# Mutating a nanobody against a DsrE family protein

A helical leucine sits cupped by the binder's aromatic side chains at the site studied here. It belongs to the target, a DsrE family protein from Candidatus Lambdaproteobacteria, and the binder is a nanobody (VHH).

Target sequence: MKLGILVVNGDQKNHLEGLARAALERGWSVKVFLNDDGVRLLEDPLLPELAQAGAGISFCETSARSLKIALEKVPRSLKRGTQLQHAMLHQFSDQIVVL

Starting nanobody: DVQLVESGGGLVQAGGSLRVSCAASGRTSSVGLYGWFRQAPGKEREFVAAITVSGGSTYYADSVKGRFTISRDSAKNTVYLQMNSLKPEDTAVYYCAALRKDNDYWSDYREAFDYWGQGTQVTVSS

Predicted starting complex, target first:
Amino acid sequence: MKLGILVVNGDQKNHLEGLARAALERGWSVKVFLNDDGVRLLEDPLLPELAQAGAGISFCETSARSLKIALEKVPRSLKRGTQLQHAMLHQFSDQIVVL
Amino acid sequence: DVQLVESGGGLVQAGGSLRVSCAASGRTSSVGLYGWFRQAPGKEREFVAAITVSGGSTYYADSVKGRFTISRDSAKNTVYLQMNSLKPEDTAVYYCAALRKDNDYWSDYREAFDYWGQGTQVTVSS
Repeated sequence: MKLGILVVNGDQKNHLEGLARAALERGWSVKVFLNDDGVRLLEDPLLPELAQAGAGISFCETSARSLKIALEKVPRSLKRGTQLQHAMLHQFSDQIVVL
Repeated sequence: DVQLVESGGGLVQAGGSLRVSCAASGRTSSVGLYGWFRQAPGKEREFVAAITVSGGSTYYADSVKGRFTISRDSAKNTVYLQMNSLKPEDTAVYYCAALRKDNDYWSDYREAFDYWGQGTQVTVSS
């Protein structure tokens, strides 16, 4: 099972954690793309923890710069991306959940 | 086993329009995503636009959004990039690329695509 999680709302931390950890526990492939307001989560330790647990995590660099996120402080396990990674999330996933 | 051939490149004045095409042949039913990339001299290849085979969803780099339109004619197995309001910085070799439906490789997003064309030159003069 290949699960894609598109996060566009930065207030969805608990849903992201619950969904991602449950999917990873089942041995599913999980990819997360943070876009728009969702990039507010880049400053939350949840994201590198999910990456360490096996989730592939990327984010829209333009969105992060627009919200003035200090990109130099973002852990390297979280990959900078563009709308290409958004397109690839849709192609990768058997199911997509938007948060 | 998928071949991609770009055409339609050329010389155009700034502010002008040009349409490039990518003819796909072979096992095209295995493709899930088509993309356009470009590479200017001395620069890395960069993402321009993508279109999903299922649903026809489109995605654009910020530098081209609002000026470029990707589309696909499934009957002809052809992907198009309509480029309007061209600028000298759009000068590049434009590459068509295809990603297989079953490819779950995700280590370097720009290198994940399975098939590439040989490119077509677009030159925008001031």

Numbering is sequential along each chain, with no antibody scheme. Every structure, and every gain, loss or tie, is a computational estimate rather than a measurement.

That leucine is target L84, in the helical stretch from Q83 to F92, and binder F37, F47, Y109 and F113 initially surround it. Below, target residues are labelled as such and all others are the binder's. Each trial mutates the parent, the best design so far.

## Trial 1: A50L and Y109D

A50 in CDR2 grazes target A87, while Y109 in CDR3 rests on target L84 and Q85. The modeled complex suggests that these mutations loosen binding. No reliable pose emerges. A carboxylate beside leucine or crowding at position 50 could be responsible.

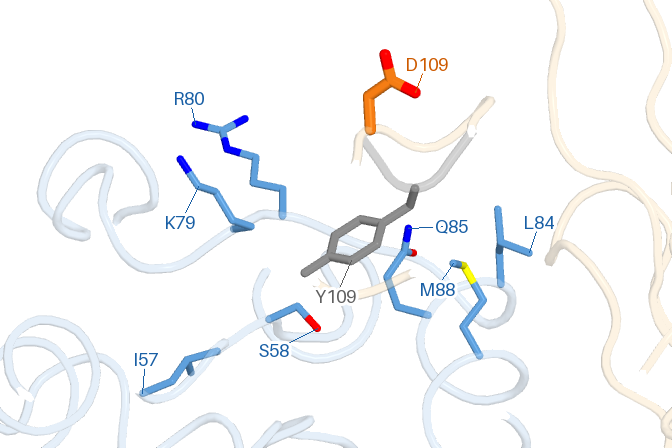
Y109D overlaid on the parent's pose near target L84, Q85 and M88, with the old side chain gray, the new one orange and target residues blue. Each close-up shows one of several predicted models, with close polar atoms joined by dashes; the text goes by what most predictions agree on, which may be fewer bonds.

## Trial 2: Y59W

Y59 in CDR2 lies against target H86, A87 and H90, hydrogen-bonding to the last. Under Y59W, predicted affinity holds steady, and the parent stays. Tryptophan keeps the packing without the hydrogen bond, so an aromatic face may matter more than the hydroxyl.

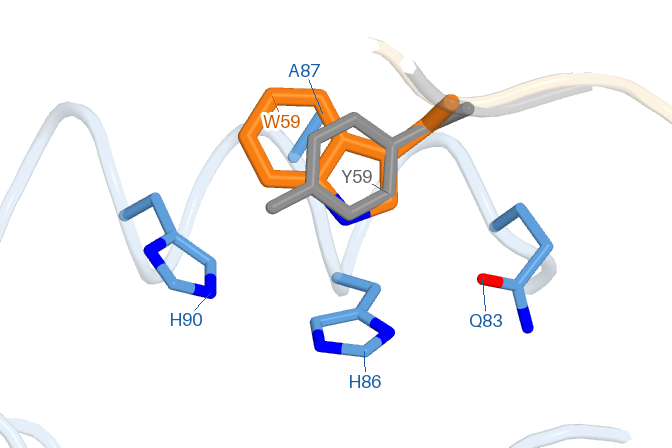
Y59W beside target H86, A87 and H90.

## Trial 3: D104L, Y109F and F113S

In CDR3, D104 touches target F92, Y109 meets target L84 and Q85, and F113 also covers that leucine. Computed scoring places the variant far below the parent. Its pose is uncertain. Serine plausibly strips hydrophobic cover from target L84, though no mutation is isolated.

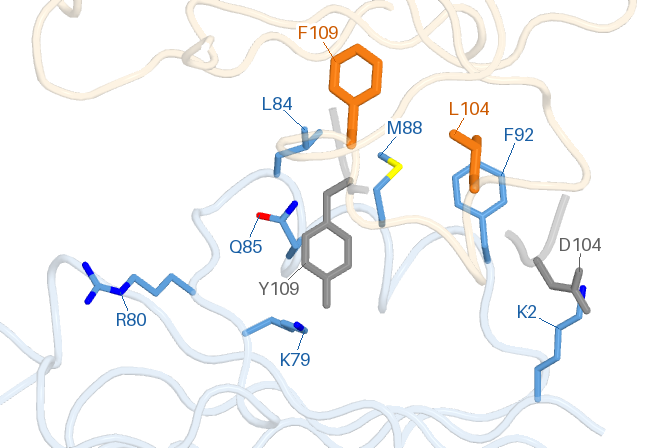
Y109F and D104L with target K2, L84, Q85 and F92.

## Trial 4: G32H and W106F

G32 in CDR1 brushes target Q91, and W106 in CDR3 leans on target K31, M88 and L89. The variant is predicted to bind less tightly than the parent. H32 reaches target M88 and F106 meets target I57 and S58, but the pose shifts and F37 leaves target L84. That displacement may outweigh the new contacts.

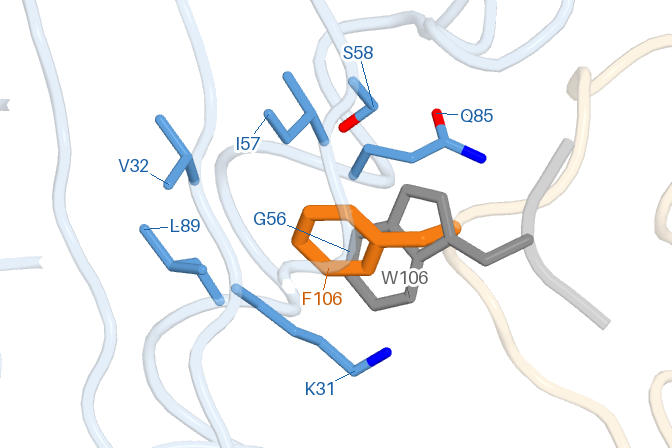
W106F near target K31, I57, S58 and L89, with the old binder laid onto the new pose.

## Trial 5: T52N and Y105S

T52 in CDR2 has no lasting target contact, and Y105 in CDR3 only skims target M88. The model suggests that the pair tightens binding, making this the new parent. N52 hydrogen-bonds to the backbone of target A87, probably helped by its longer reach. S105 remains peripheral, while D104 gains a salt bridge to target K2. Either mutation could contribute.

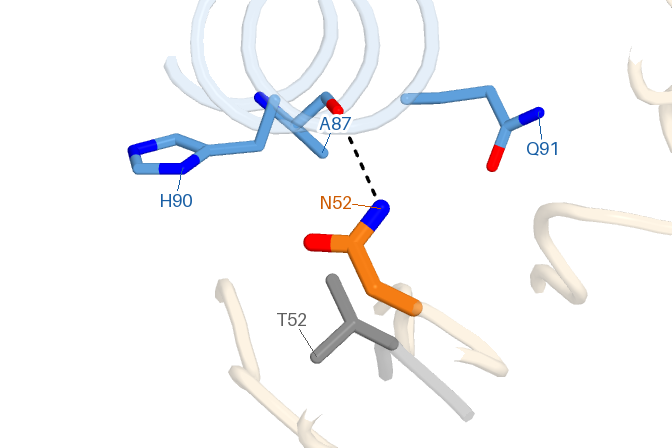
T52N beside target A87, H90 and Q91.

## Trial 6: Y59S, D104N and S105G

Y59 covers target H86, A87 and H90, and S105 grazes target M88. D104 pairs with target K2, bonds to target K31 through backbone and touches target F92. Under these mutations, predicted affinity falls sharply. S59 hardly reaches the helix, neutral N104 loses the salt bridge, and N52 loses its bond to target A87. G105 stays marginal, so the missing ring and charge are plausible causes.

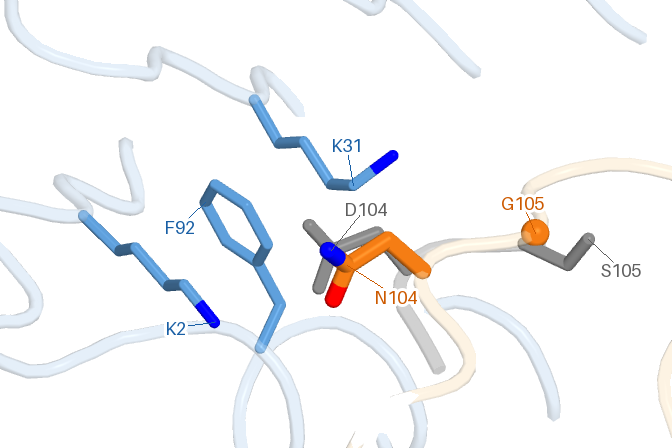
D104N and S105G with target K2, K31 and F92.

## Trial 7: W106F

W106 now contacts target K31, F33, S58, Q85, M88 and L89. Computed scoring places W106F above the parent, and it is carried forward. Phenylalanine adds target V32, G56 and I57, plus a backbone hydrogen bond with target Q85. The smaller ring seems to fit better between strands and helix. Trial 4's loss may therefore reflect G32H or the different parent.

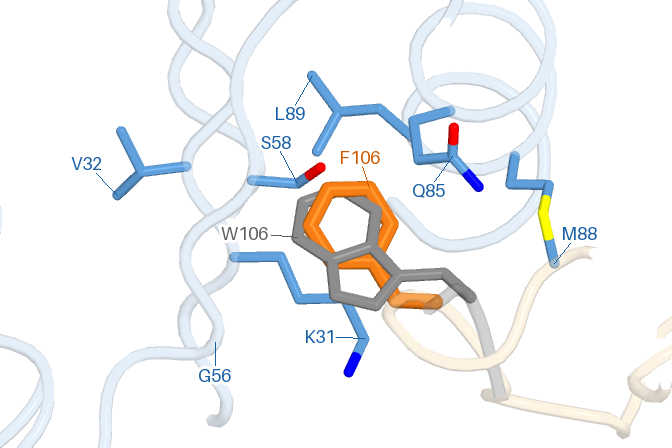
W106F among target K31, V32, G56, S58, Q85 and L89.

## Trial 8: L99M and S107Q

In CDR3, L99 touches target M88 and S107 touches target K79. The variant is expected to bind about as tightly as the parent, which stays. M99 adds target Q91, and Q107 hydrogen-bonds to the backbone of target I57. However, D104 and F106 lose backbone hydrogen bonds, perhaps cancelling the gains.

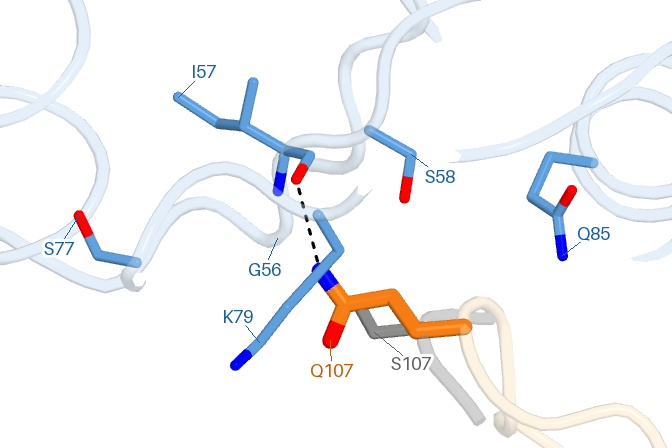
S107Q beside target G56, I57, K79 and Q85.

## Trial 9: S107Q

S107 again starts against target K79. The modeled complex suggests that S107Q alone leaves binding essentially unchanged, so it is not kept. Glutamine reaches target G56 and bonds to the backbone of target I57, while Y109 slips off target L84. An added hydrogen bond need not bring a net gain.

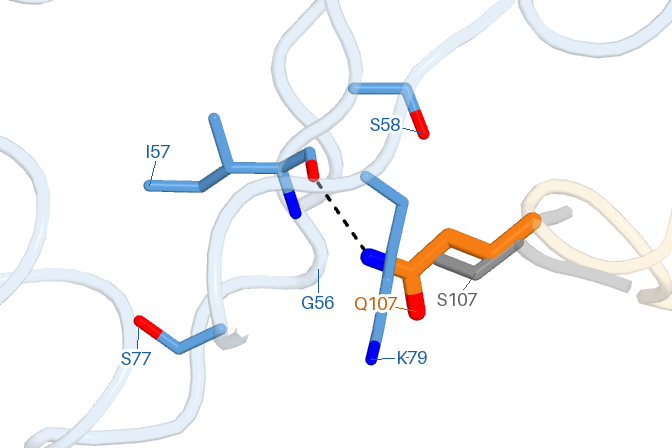
S107Q with target G56, I57 and K79.

## Trial 10: S57R, K101Y and N103D

S57 in CDR2 brushes target H90. In CDR3, K101 makes a backbone hydrogen bond with target Q91, and N103 has no stable contact. Under these mutations, computed affinity drops steeply. R57 settles against target H90, but N52 loses its hold there. Y101 and D103 merely graze target Q91, and the D104 salt bridge disappears. These lost polar links probably account for the decline.

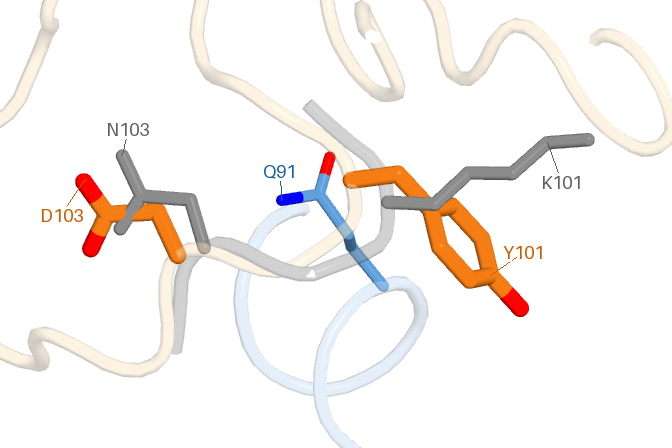
K101Y and N103D near target Q91.

## Trial 11: N52T, N103D and S105F

N52 hydrogen-bonds to target H90 and the backbone of target A87, N103 makes no steady contact, and S105 skims target M88. Computed scoring puts the variant far below the parent. No dependable pose is found. Restoring threonine at 52 and a ring at 105 roughly undoes trial 5, which may explain part of the loss.

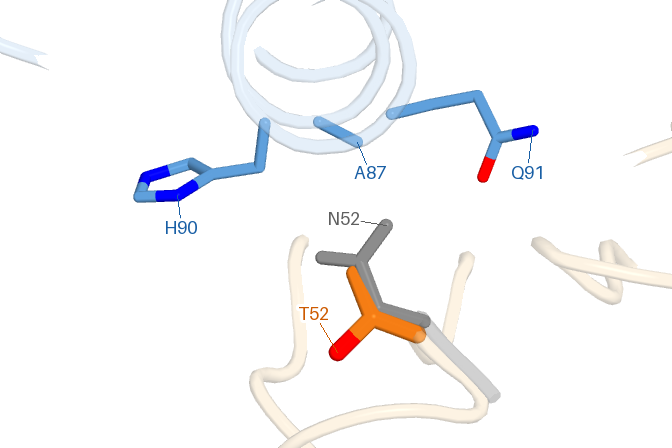
N52T beside target A87, H90 and Q91.

## Trial 12: D104F and S105I

D104 engages target K2, K31 and F92, while S105 lightly touches target M88. The variant is predicted to bind far less tightly than the parent. F104 lies against target K2 and F92 without the salt bridge or backbone bond, and I105 gains nothing. N52 also releases target A87. Hydrophobic bulk appears a poor substitute for charge pairing here.

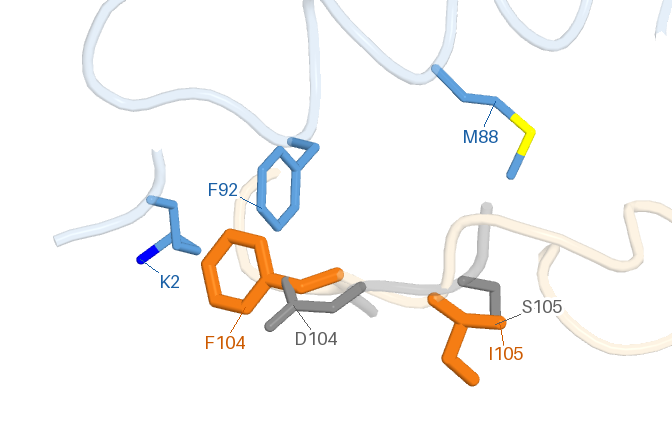
D104F and S105I with target K2, M88 and F92.

## Trial 13: S54D, N103H and Y109F

S54 in CDR2 grazes target H90, N103 has no persistent contact, and Y109 rests on target L84. The model suggests that these mutations loosen binding. The replacements contact much what their predecessors did, so local contacts offer no explanation. Elsewhere, D104 loses its salt bridge and S107 leaves target K79, which may contribute.

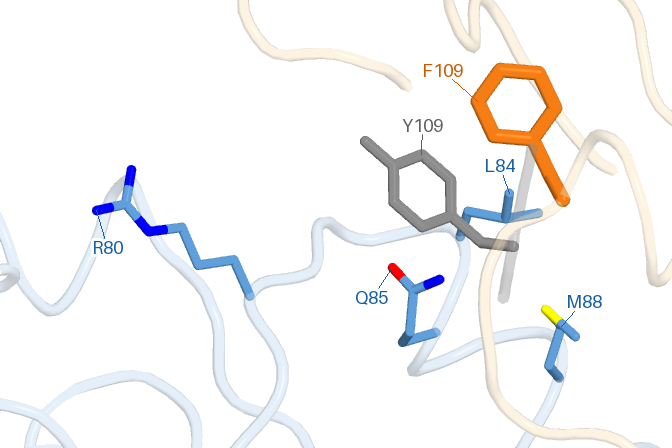
Y109F near target R80, L84, Q85 and M88.

## Trial 14: S54R, S107Q and R110S

S54 brushes target H90, S107 touches target K79, and R110 in CDR3 has no steady partner. Under these mutations, predicted affinity goes up, and the variant becomes the parent. R54 hydrogen-bonds to the backbone of target H90 and S93, where a long donor suits the helix's end. Q107 bonds to target I57 again, D108 gains a backbone bond with target Q85, and S110 stays uninvolved. Since S107Q alone was neutral, S54R is a likely contributor, though it is never isolated.

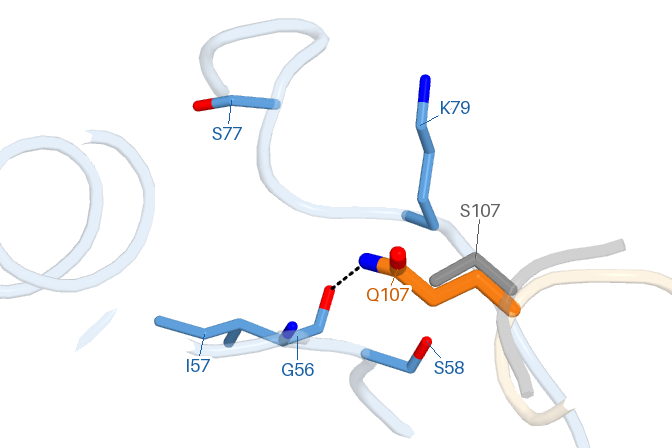
S107Q against target G56, I57 and K79.

## Trial 15: N52T, F106W and Q107S

N52 bonds to target A87 and H90, F106 nestles between the target's strands and helix, and Q107 engages target G56, I57 and K79. Computed scoring places these reversions far below the parent. T52 loses the hydrogen bonds, W106 loses target V32, F33 and I57, and S107 trades its strand contacts for a backbone bond with target Q85. Both CDR2 and CDR3 seem to lose grip.

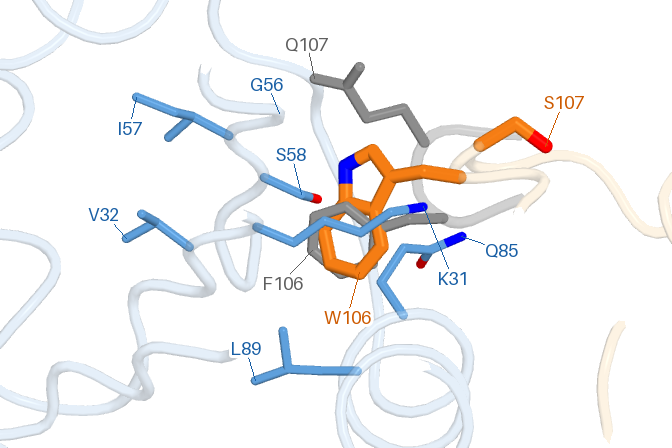
F106W and Q107S among target K31, V32, I57 and Q85.

## Trial 16: F106I

F106 contacts target K31 to F33 and G56 to S58 on the strands, and target Q85, M88 and L89 on the helix. The F106I variant is predicted to bind far less tightly. Isoleucine only grazes target K31, and Q107 loses target G56 and I57. A short, branched side chain apparently cannot replace the flat ring.

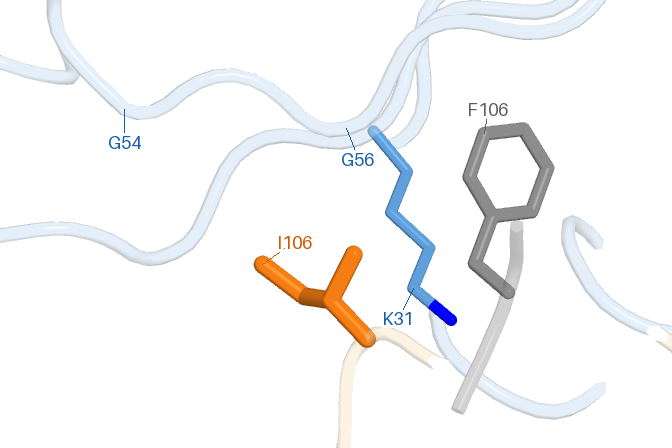
F106I near target K31, G54 and G56, with the old binder laid onto the new pose.

## The final design

The best design comes from trial 14 and carries T52N, S54R, Y105S, W106F, S107Q and R110S. It is predicted to bind far better than the start, with a confidently modeled interface.

Final nanobody: DVQLVESGGGLVQAGGSLRVSCAASGRTSSVGLYGWFRQAPGKEREFVAAINVRGGSTYYADSVKGRFTISRDSAKNTVYLQMNSLKPEDTAVYYCAALRKDNDSFQDYSEAFDYWGQGTQVTVSS

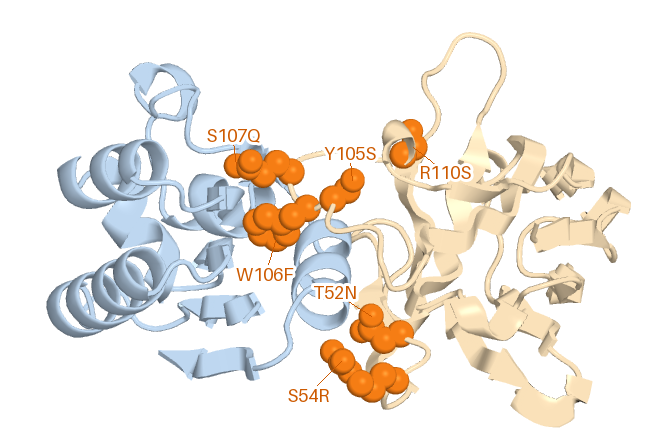
The final complex, with the target pale blue, the binder pale orange and side chains that differ from the start as orange spheres.

## What this target wants

The predictions most clearly favor phenylalanine at binder position 106, between the target's strands and helix. Tryptophan does less well there, and isoleucine far worse. They also favor aromatic cover of target L84 by F37, F47 and F113, and a ring at 59 against target H86 and A87.

Around this core, the favored designs place asparagine at 52 and arginine at 54 to hydrogen-bond near the helix's end, and aspartate at 104 to pair with target K2. They retain K101 beside target Q91 and a small serine at 105. Glutamine at 107 is tolerated but brings no predicted gain alone.

The models argue against removing the charge at 104, shrinking the rings at 59 or 113, and placing an acid beside target L84. These cautions come from combined mutations, so they are less certain than the preference at 106.